# Editing a nanobody against an antibiotic biosynthesis monooxygenase

The surface covered by this nanobody lay where helices meet the edge of a β-sheet in an antibiotic biosynthesis monooxygenase from an Acetobacteraceae bacterium. It offered hydrophobic side chains, exposed backbone and a rim of charged residues. All structures and effects described here came from prediction, not measurement, and real binding may differ.

Target: MAAKAKVTQTSAQRAHKAENKGKDAPKSLYAVITALPGHEAEVSKLLDGMAKNVRAEKGCVRYEIYTLASDPKVFHVEESYKNDKAFQAHVSQEYGKKFNEAIKPIVKDGAAEVVFLTNQK

Starting nanobody: EVQLVESGGGLVQPGGSLRLSCAASGRTSDLKTMAWFRQAPGQEREFVAGILLVIEWLLYADSVRGRFTNSRDNSKNTLYLQMNSLRAEDTAVYYCAASSRNLDEEIPLTEPYEYWGQGTLVTVSS

The two are predicted to dock like this:
Amino acid sequence: MAAKAKVTQTSAQRAHKAENKGKDAPKSLYAVITALPGHEAEVSKLLDGMAKNVRAEKGCVRYEIYTLASDPKVFHVEESYKNDKAFQAHVSQEYGKKFNEAIKPIVKDGAAEVVFLTNQK
Amino acid sequence: EVQLVESGGGLVQPGGSLRLSCAASGRTSDLKTMAWFRQAPGQEREFVAGILLVIEWLLYADSVRGRFTNSRDNSKNTLYLQMNSLRAEDTAVYYCAASSRNLDEEIPLTEPYEYWGQGTLVTVSS
Repeated sequence: MAAKAKVTQTSAQRAHKAENKGKDAPKSLYAVITALPGHEAEVSKLLDGMAKNVRAEKGCVRYEIYTLASDPKVFHVEESYKNDKAFQAHVSQEYGKKFNEAIKPIVKDGAAEVVFLTNQK
Repeated sequence: EVQLVESGGGLVQPGGSLRLSCAASGRTSDLKTMAWFRQAPGQEREFVAGILLVIEWLLYADSVRGRFTNSRDNSKNTLYLQMNSLRAEDTAVYYCAASSRNLDEEIPLTEPYEYWGQGTLVTVSS
């Protein structure tokens, strides 16, 4: 049973109470970007440019780009930011918006798939 | 001041496909997040799939990843859920939800969502 997607019938009041965690905790996630066939090099180049910008952010802890060993069309980006404020600053950047527009015609579903993570330490 | 209307539900055999639509109307320009939830009889409502509209990130529940695809038609203010490889456990009422607030990025919780549709029934049965 996956606890992170569980909800109740009267859930709105619980959302406001459940926010006691995490504003100072690191914000971690991975993104999956699947290049359409023939666009792998283009996605890789766009990600290289994105990485340069993101790693320069004051609040960036980790921004590492991989492909699946079994399928070089599938890019994994492992990201961490110092806290929620740093993450919000990251998602508001214009270079990120430009990156998202550039990948839209050349990746599966026109967007990254994102999974948020909780540190186990 | 936002209204959500789901459509596309129905009866389908296991392994089949359906496409749900959620048409948003009213003051939709302020929406930040849209999502699909589902509720089977006697169960809690659970997250299925979402999109963070500003950054256009896609999120999926583990149980549907790889089988369901979210997409959006900005010109029609419509969110789509393409459901493939359907299973009996996908049987539920599916709800569209939306939020105009830039809440926790730990979506997929229901609590941040201000607007809900009436639901559309999906039945997967042989």

Residues are numbered sequentially along each chain, not by an antibody scheme. At the start, the binder's CDR2 loop ran beside target Ala112 and Val114 and reached toward Phe87 and Val91 on a helix. Each variant was compared with the reference, the best design up to that point.

## 1. E105D

Binder Glu105, in CDR3, rested against target Phe116. Shortening it to aspartate was predicted to be neutral, and the starting design remained the reference. In a shifted pose, Asp105 only grazed target Lys27, suggesting that the original contact had contributed little.

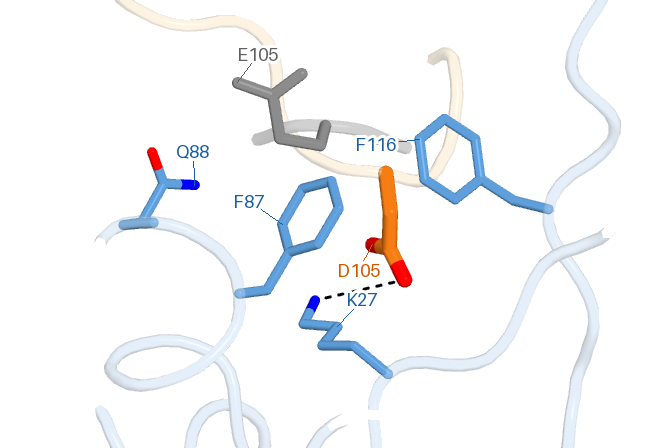
E105D with target Lys27, Phe87, Gln88 and Phe116; close-ups show the old side chain in gray, the new in orange and target residues in blue. Each close-up shows one of several predicted models, with close polar atoms joined by dashes; the description keeps to bonds found in a majority of the models.

## 2. W57F and L58F

Two CDR2 residues became phenylalanine. Trp57 had touched target Leu29, Phe87, Val91, Val114 and Phe116, while Leu58 lay against target Ala111 and made backbone hydrogen bonds to Ala112 and Val114. Predicted binding was far weaker, and both edits were dropped. The variant could not be placed reliably on the target, so contacts could not explain the loss.

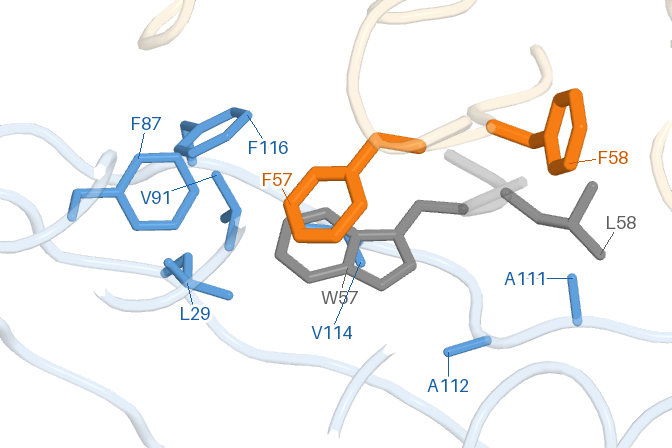
W57F and L58F with target Leu29, Phe87, Val91, Ala111 and Val114.

## 3. I55W and W57Y

Binder Ile55, which touched target Val91 and hydrogen-bonded through its backbone to Asn100, became tryptophan. Trp57, spanning the hydrophobic patch, became tyrosine. This was a better predicted binder and became the reference.

The pose shifted, and Trp55 met target Met50, His90, Val91, Gly96 and Asn100, with a hydrogen bond to the Val91 backbone. Tyr57 reached only target Ala112 and Val114. The broad indole at 55 probably outweighed the reduced packing at 57, although the edits were not separated.

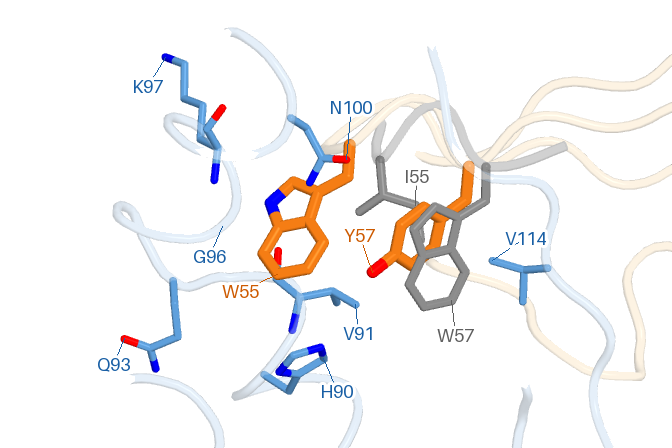
I55W and W57Y with target His90, Val91, Gly96, Asn100 and Val114.

## 4. L109F and P112T

In CDR3, Leu109 leaned on target Gln9 and Lys17, and Pro112 brushed target Lys4. Replacing both left computed binding about level, and neither edit was kept. Phe109 added target Gln13, while Thr112 found no consistent partner. Extra contact with the target's N-terminal segment appeared to be worth little.

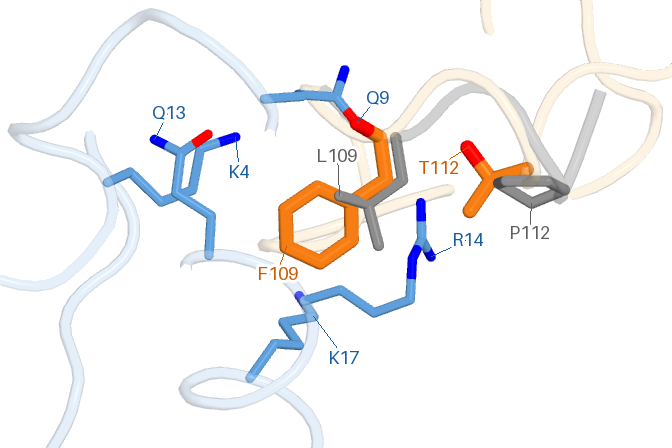
L109F and P112T with target Lys4, Gln9, Gln13, Arg14 and Lys17.

## 5. E111V

Binder Glu111 formed a salt bridge with target Lys17 and also contacted Lys4. Valine brought neither a predicted gain nor a loss, so the reference stood. The new side chain merely skimmed target Val7 and Gln13. The salt bridge was apparently dispensable, as exposed ion pairs often are when water competes for both charges.

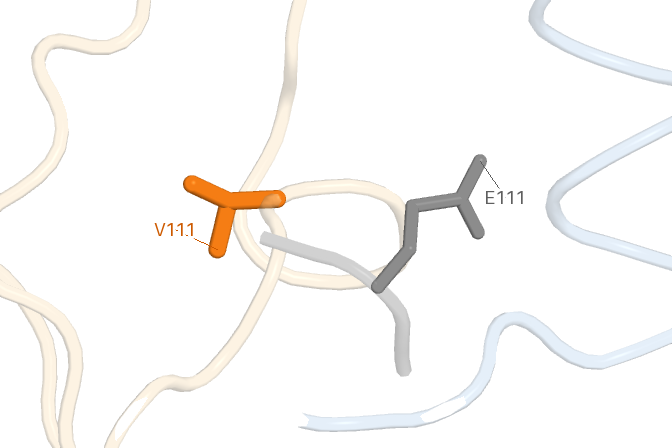
E111V, with the old binder laid onto the new pose and no target residue near enough to draw.

## 6. E56W and L58Y

Binder Glu56 paired with target Lys104, and Leu58 sat against target Ala111. Making both aromatic produced a large predicted loss, and the variant was discarded. Trp56 lay against target Glu101 and Lys104, while Tyr58 retained the backbone bonds in a shifted pose. The missing salt bridge, the extra bulk at 58, or both could have been responsible.

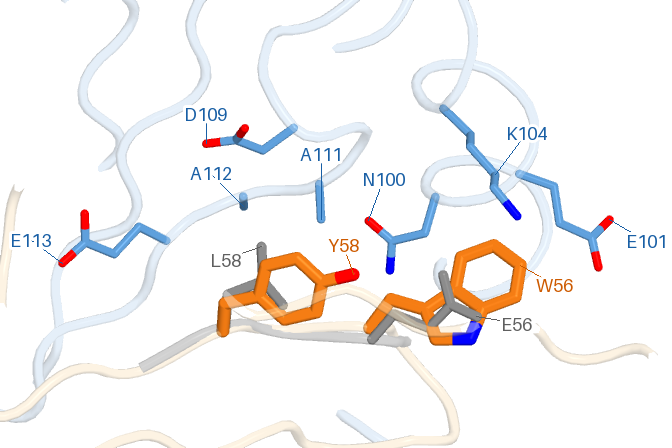
E56W and L58Y with target Glu101, Lys104, Ala111 and Ala112.

## 7. Y57W and D104G

Binder Tyr57, touching target Ala112 and Val114, reverted to tryptophan. Glycine replaced CDR3 Asp104, which touched target Phe116 and formed a salt bridge with Lys27 but sat near the like charge of Asp84. Computed binding went up, and both edits joined I55W in the reference.

Trp57 regained target Leu29, Phe87 and Val91, while Gly104 made only glancing contacts. Fuller coverage of the hydrophobic patch was a plausible cause, though relief of charge repulsion may also have helped.

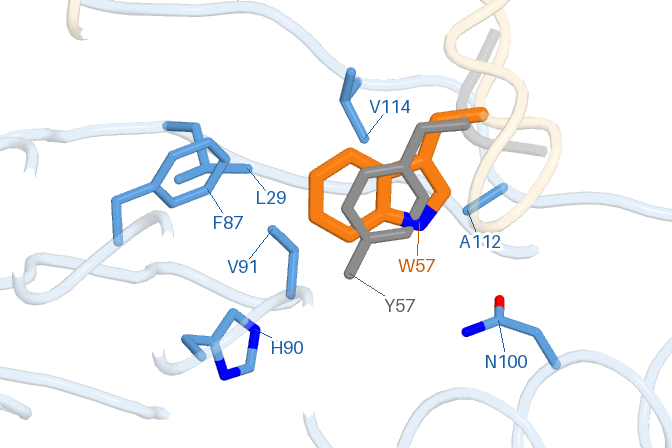
Y57W with target Leu29, Phe87, Val91 and Val114.

## 8. L58M and N102G

Methionine replaced binder Leu58 beside target Ala111, and glycine replaced Asn102, which touched target Gln88. The result was a poorer predicted binder and was not retained. Met58 preserved leucine's contacts, but Gly102 had no lasting ones, and binder Trp57 lost target Leu29. Both replacements are more flexible and either might have loosened the fit.

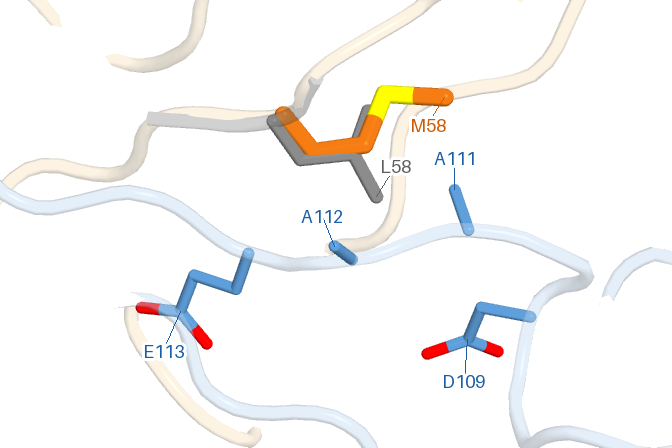
L58M with target Asp109, Ala111, Ala112 and Glu113.

## 9. L58Y and T110S

Binder Leu58, paired with the target strand, became tyrosine, while Thr110, which had no regular target partner, became serine. Computed binding went down sharply, leaving the reference unchanged.

Tyr58 left the strand and bonded instead to the backbone of target Ala5, and binder Tyr60 lost target Glu113. This disruption made L58Y the likelier cause, without excluding a role for T110S.

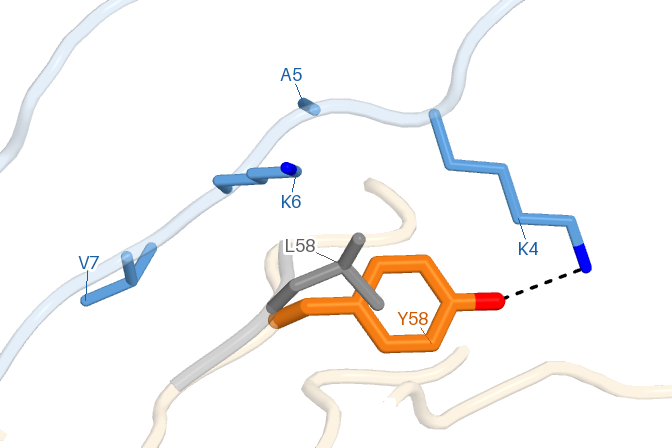
L58Y with target Lys4, Ala5, Lys6 and Val7, the old binder laid onto the new pose.

## 10. P108T

Pro108, in CDR3, made no persistent contact with the target. Threonine here was predicted to be beneficial and entered the reference.

Thr108 had no steady partner either, but the pose shifted. Binder Asn102 reached target Val91, and binder Glu106 formed a salt bridge with target Lys27, while also approaching Asp84. Proline restricts the backbone, so removing it may have let the loop settle more favorably.

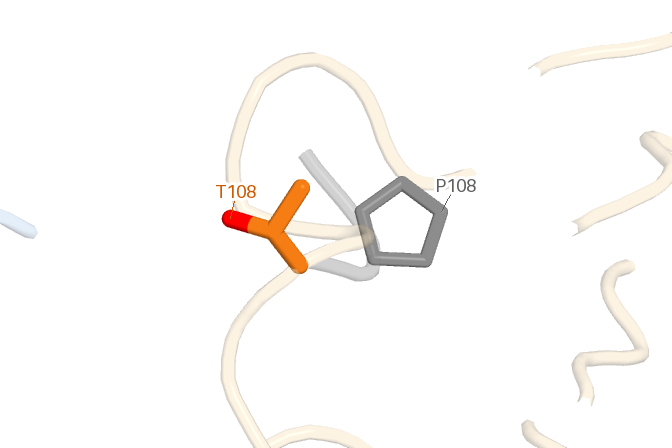
P108T, with the old binder laid onto the new pose and no target residue within drawing range.

## 11. W57L and N102H

Binder Trp57 covered target Leu29, Phe87, Val91 and Val114, while Asn102 touched target Val91 and bonded through its backbone to Gln88. With leucine and histidine in their places, predicted binding was much weaker, and the pair was rejected.

His102 kept asparagine's contacts, whereas Leu57 reached only target Val114. Leucine was probably too small to bridge helix and sheet, although binder Glu106 also lost its salt bridge.

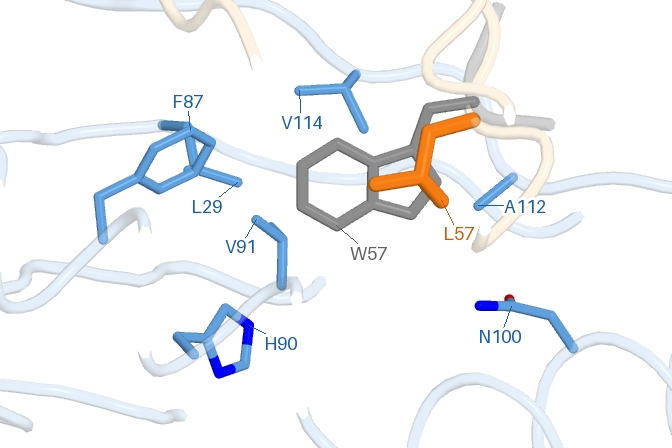
W57L with target Leu29, Phe87, Val91 and Val114.

## 12. L58Y and G104D

Tyrosine replaced binder Leu58 at the target's strand edge, and aspartate replaced Gly104, which had lightly touched target Lys27 and Phe116. This far poorer predicted binder was set aside.

Asp104 bonded to target Lys27 and Gln88 but again lay near Asp84. Tyr58 touched target Ala111 without the backbone bonds. Every variant carrying Tyr58 had fared badly, which suggested that the ring fitted poorly, although it was never tested alone.

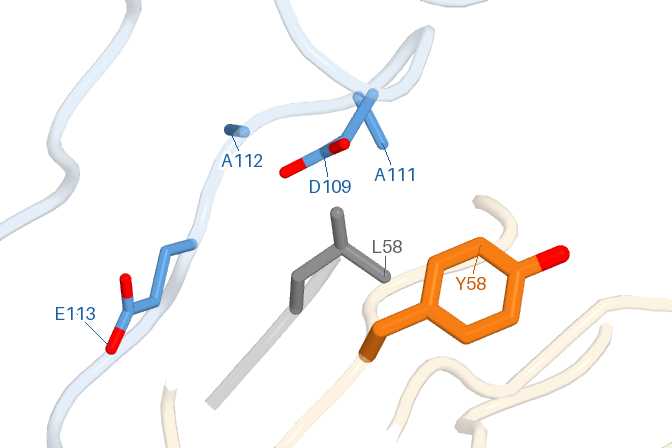
L58Y with target Asp109, Ala111, Ala112 and Glu113.

## 13. L103I and G104T

Binder Leu103 grazed target Phe87 and Phe116, and Gly104 grazed target Lys27 and Phe116. Together the edits were predicted to be neutral and were not carried forward. Ile103 stayed peripheral, while Thr104 hydrogen-bonded to target Lys27 and met both phenylalanines. Losses elsewhere, including binder Glu106's salt bridge, may have offset these additions.

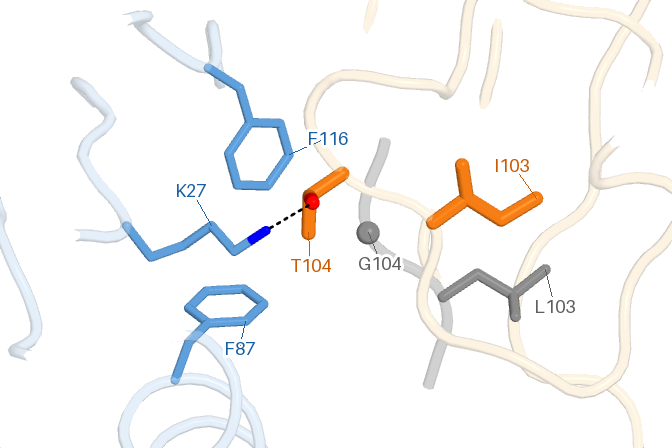
L103I and G104T with target Lys27, Phe87 and Phe116.

## 14. W55P

Binder Trp55 lay among target Met50, His90, Val91, Gly96, Lys97 and Asn100. Proline was predicted to be deleterious, so tryptophan stayed. Pro55 retained only target Val91, and some CDR3 contacts disappeared as the pose moved. This single edit supported the value of a large side chain here, though proline's backbone constraint could also have mattered.

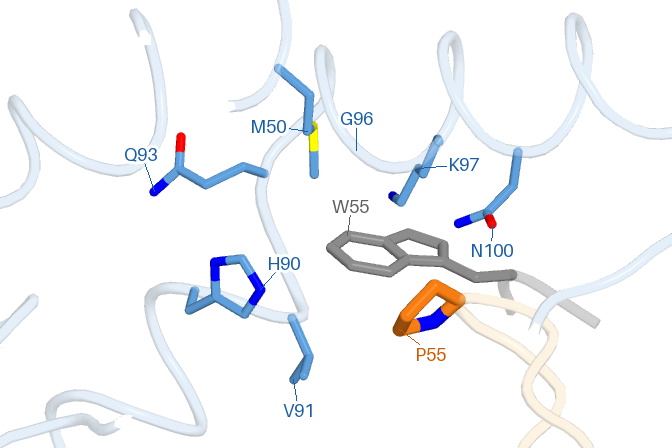
W55P with target Met50, His90, Val91, Gly96, Lys97 and Asn100.

## 15. N102T

Binder Asn102 touched target Val91 and made a backbone hydrogen bond to Gln88. Predicted binding was essentially unchanged with threonine, and the reference held. Thr102 lost the Val91 contact but kept the bond, which presumably did not require a particular side chain.

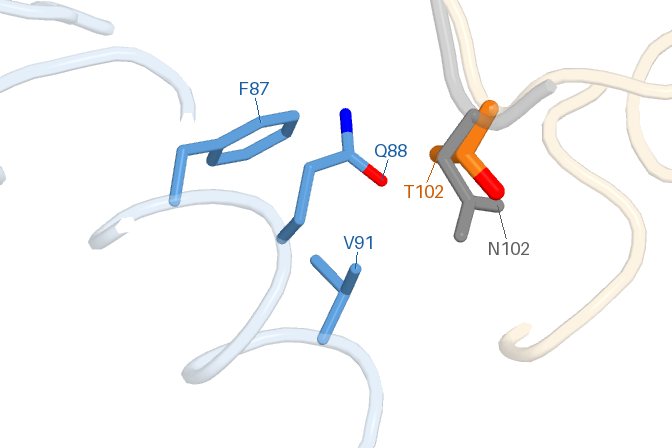
N102T with target Phe87, Gln88 and Val91.

## 16. L58V and G104P

Binder Leu58, against target Ala111, became valine, and Gly104, just brushing target Lys27 and Phe116, became proline. Computed binding hardly moved, and neither edit was adopted.

Val58 kept the strand pairing and touched target Ala111 and Glu113, so a compact branched side chain seemed acceptable. Pro104 nestled against target Lys27, Phe87 and Phe116, but binder Glu106 lost its salt bridge, perhaps an even trade.

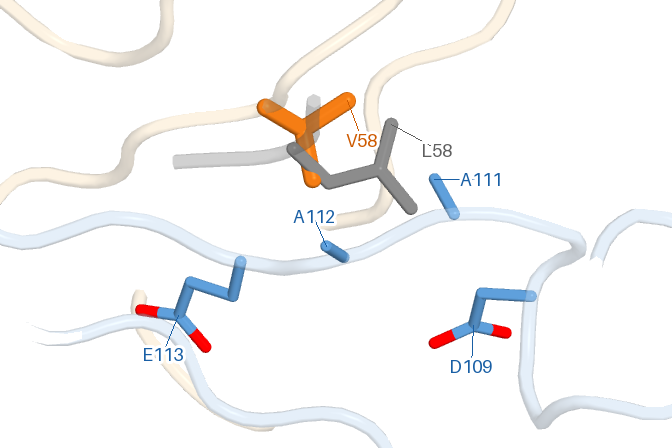
L58V with target Asp109, Ala111, Ala112 and Glu113.

## 17. V54P and L58G

In CDR2, proline replaced Val54, which lacked a stable target contact, and glycine replaced Leu58 beside target Ala111. The predicted loss was large, and the reference was retained. Gly58 kept the backbone bonds but no longer touched Ala111. Lost packing, greater flexibility at 58 or strain from Pro54 could each have contributed.

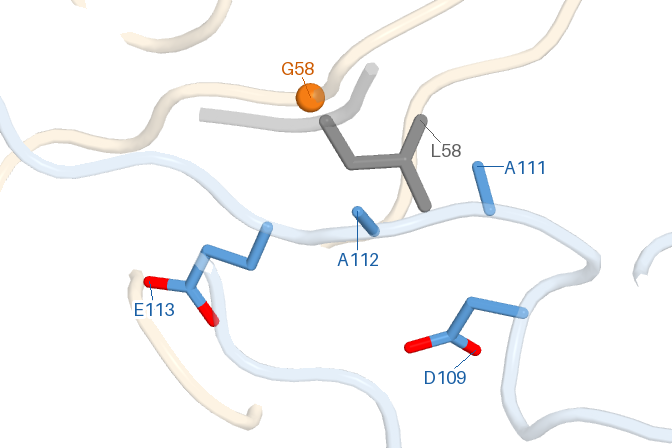
L58G with target Asp109, Ala111, Ala112 and Glu113.

## What this target wants from a binder

The best design was variant 10, a far better predicted binder than the start, with a confidently modelled interface. It carried I55W, D104G and P108T, position 57 having returned to tryptophan.

Final nanobody: EVQLVESGGGLVQPGGSLRLSCAASGRTSDLKTMAWFRQAPGQEREFVAGILLVWEWLLYADSVRGRFTNSRDNSKNTLYLQMNSLRAEDTAVYYCAASSRNLGEEITLTEPYEYWGQGTLVTVSS

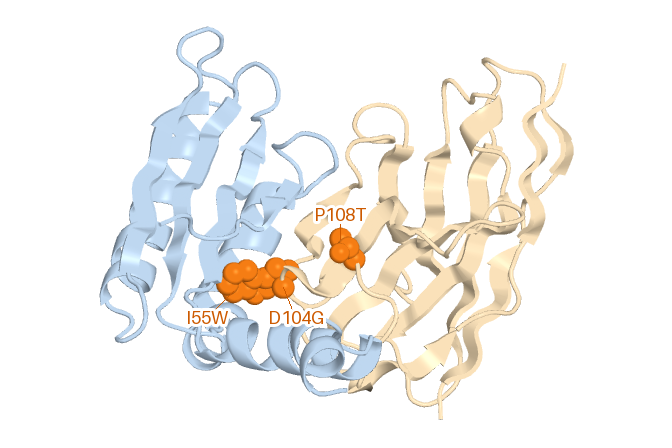
The final complex, with the target in pale blue, the binder in pale orange and side chains that differ from the start as orange spheres.

The predictions favored an interface carried by CDR2. Tryptophan at binder position 55 covered the target helices around His90 and Asn100, and tryptophan at 57 spanned target Leu29, Phe87, Val91 and Val114. Position 58 suited leucine, or apparently valine, with its backbone paired to target Ala112 and Val114. Around this core, binder Glu56 paired with target Lys104, binder Arg65 with target Glu113, and binder Glu105 and Glu106 with target Lys27, though these bridges were not tested in isolation.

In CDR3, the predictions favored threonine over proline at 108 and tolerated several residues at 102 and 104. Added contacts with the target's N-terminal segment brought no computed benefit. The changes to avoid were proline at 55 and, on the evidence of paired edits only, leucine or phenylalanine at 57, tryptophan at 56, and an aromatic ring, methionine or glycine at 58.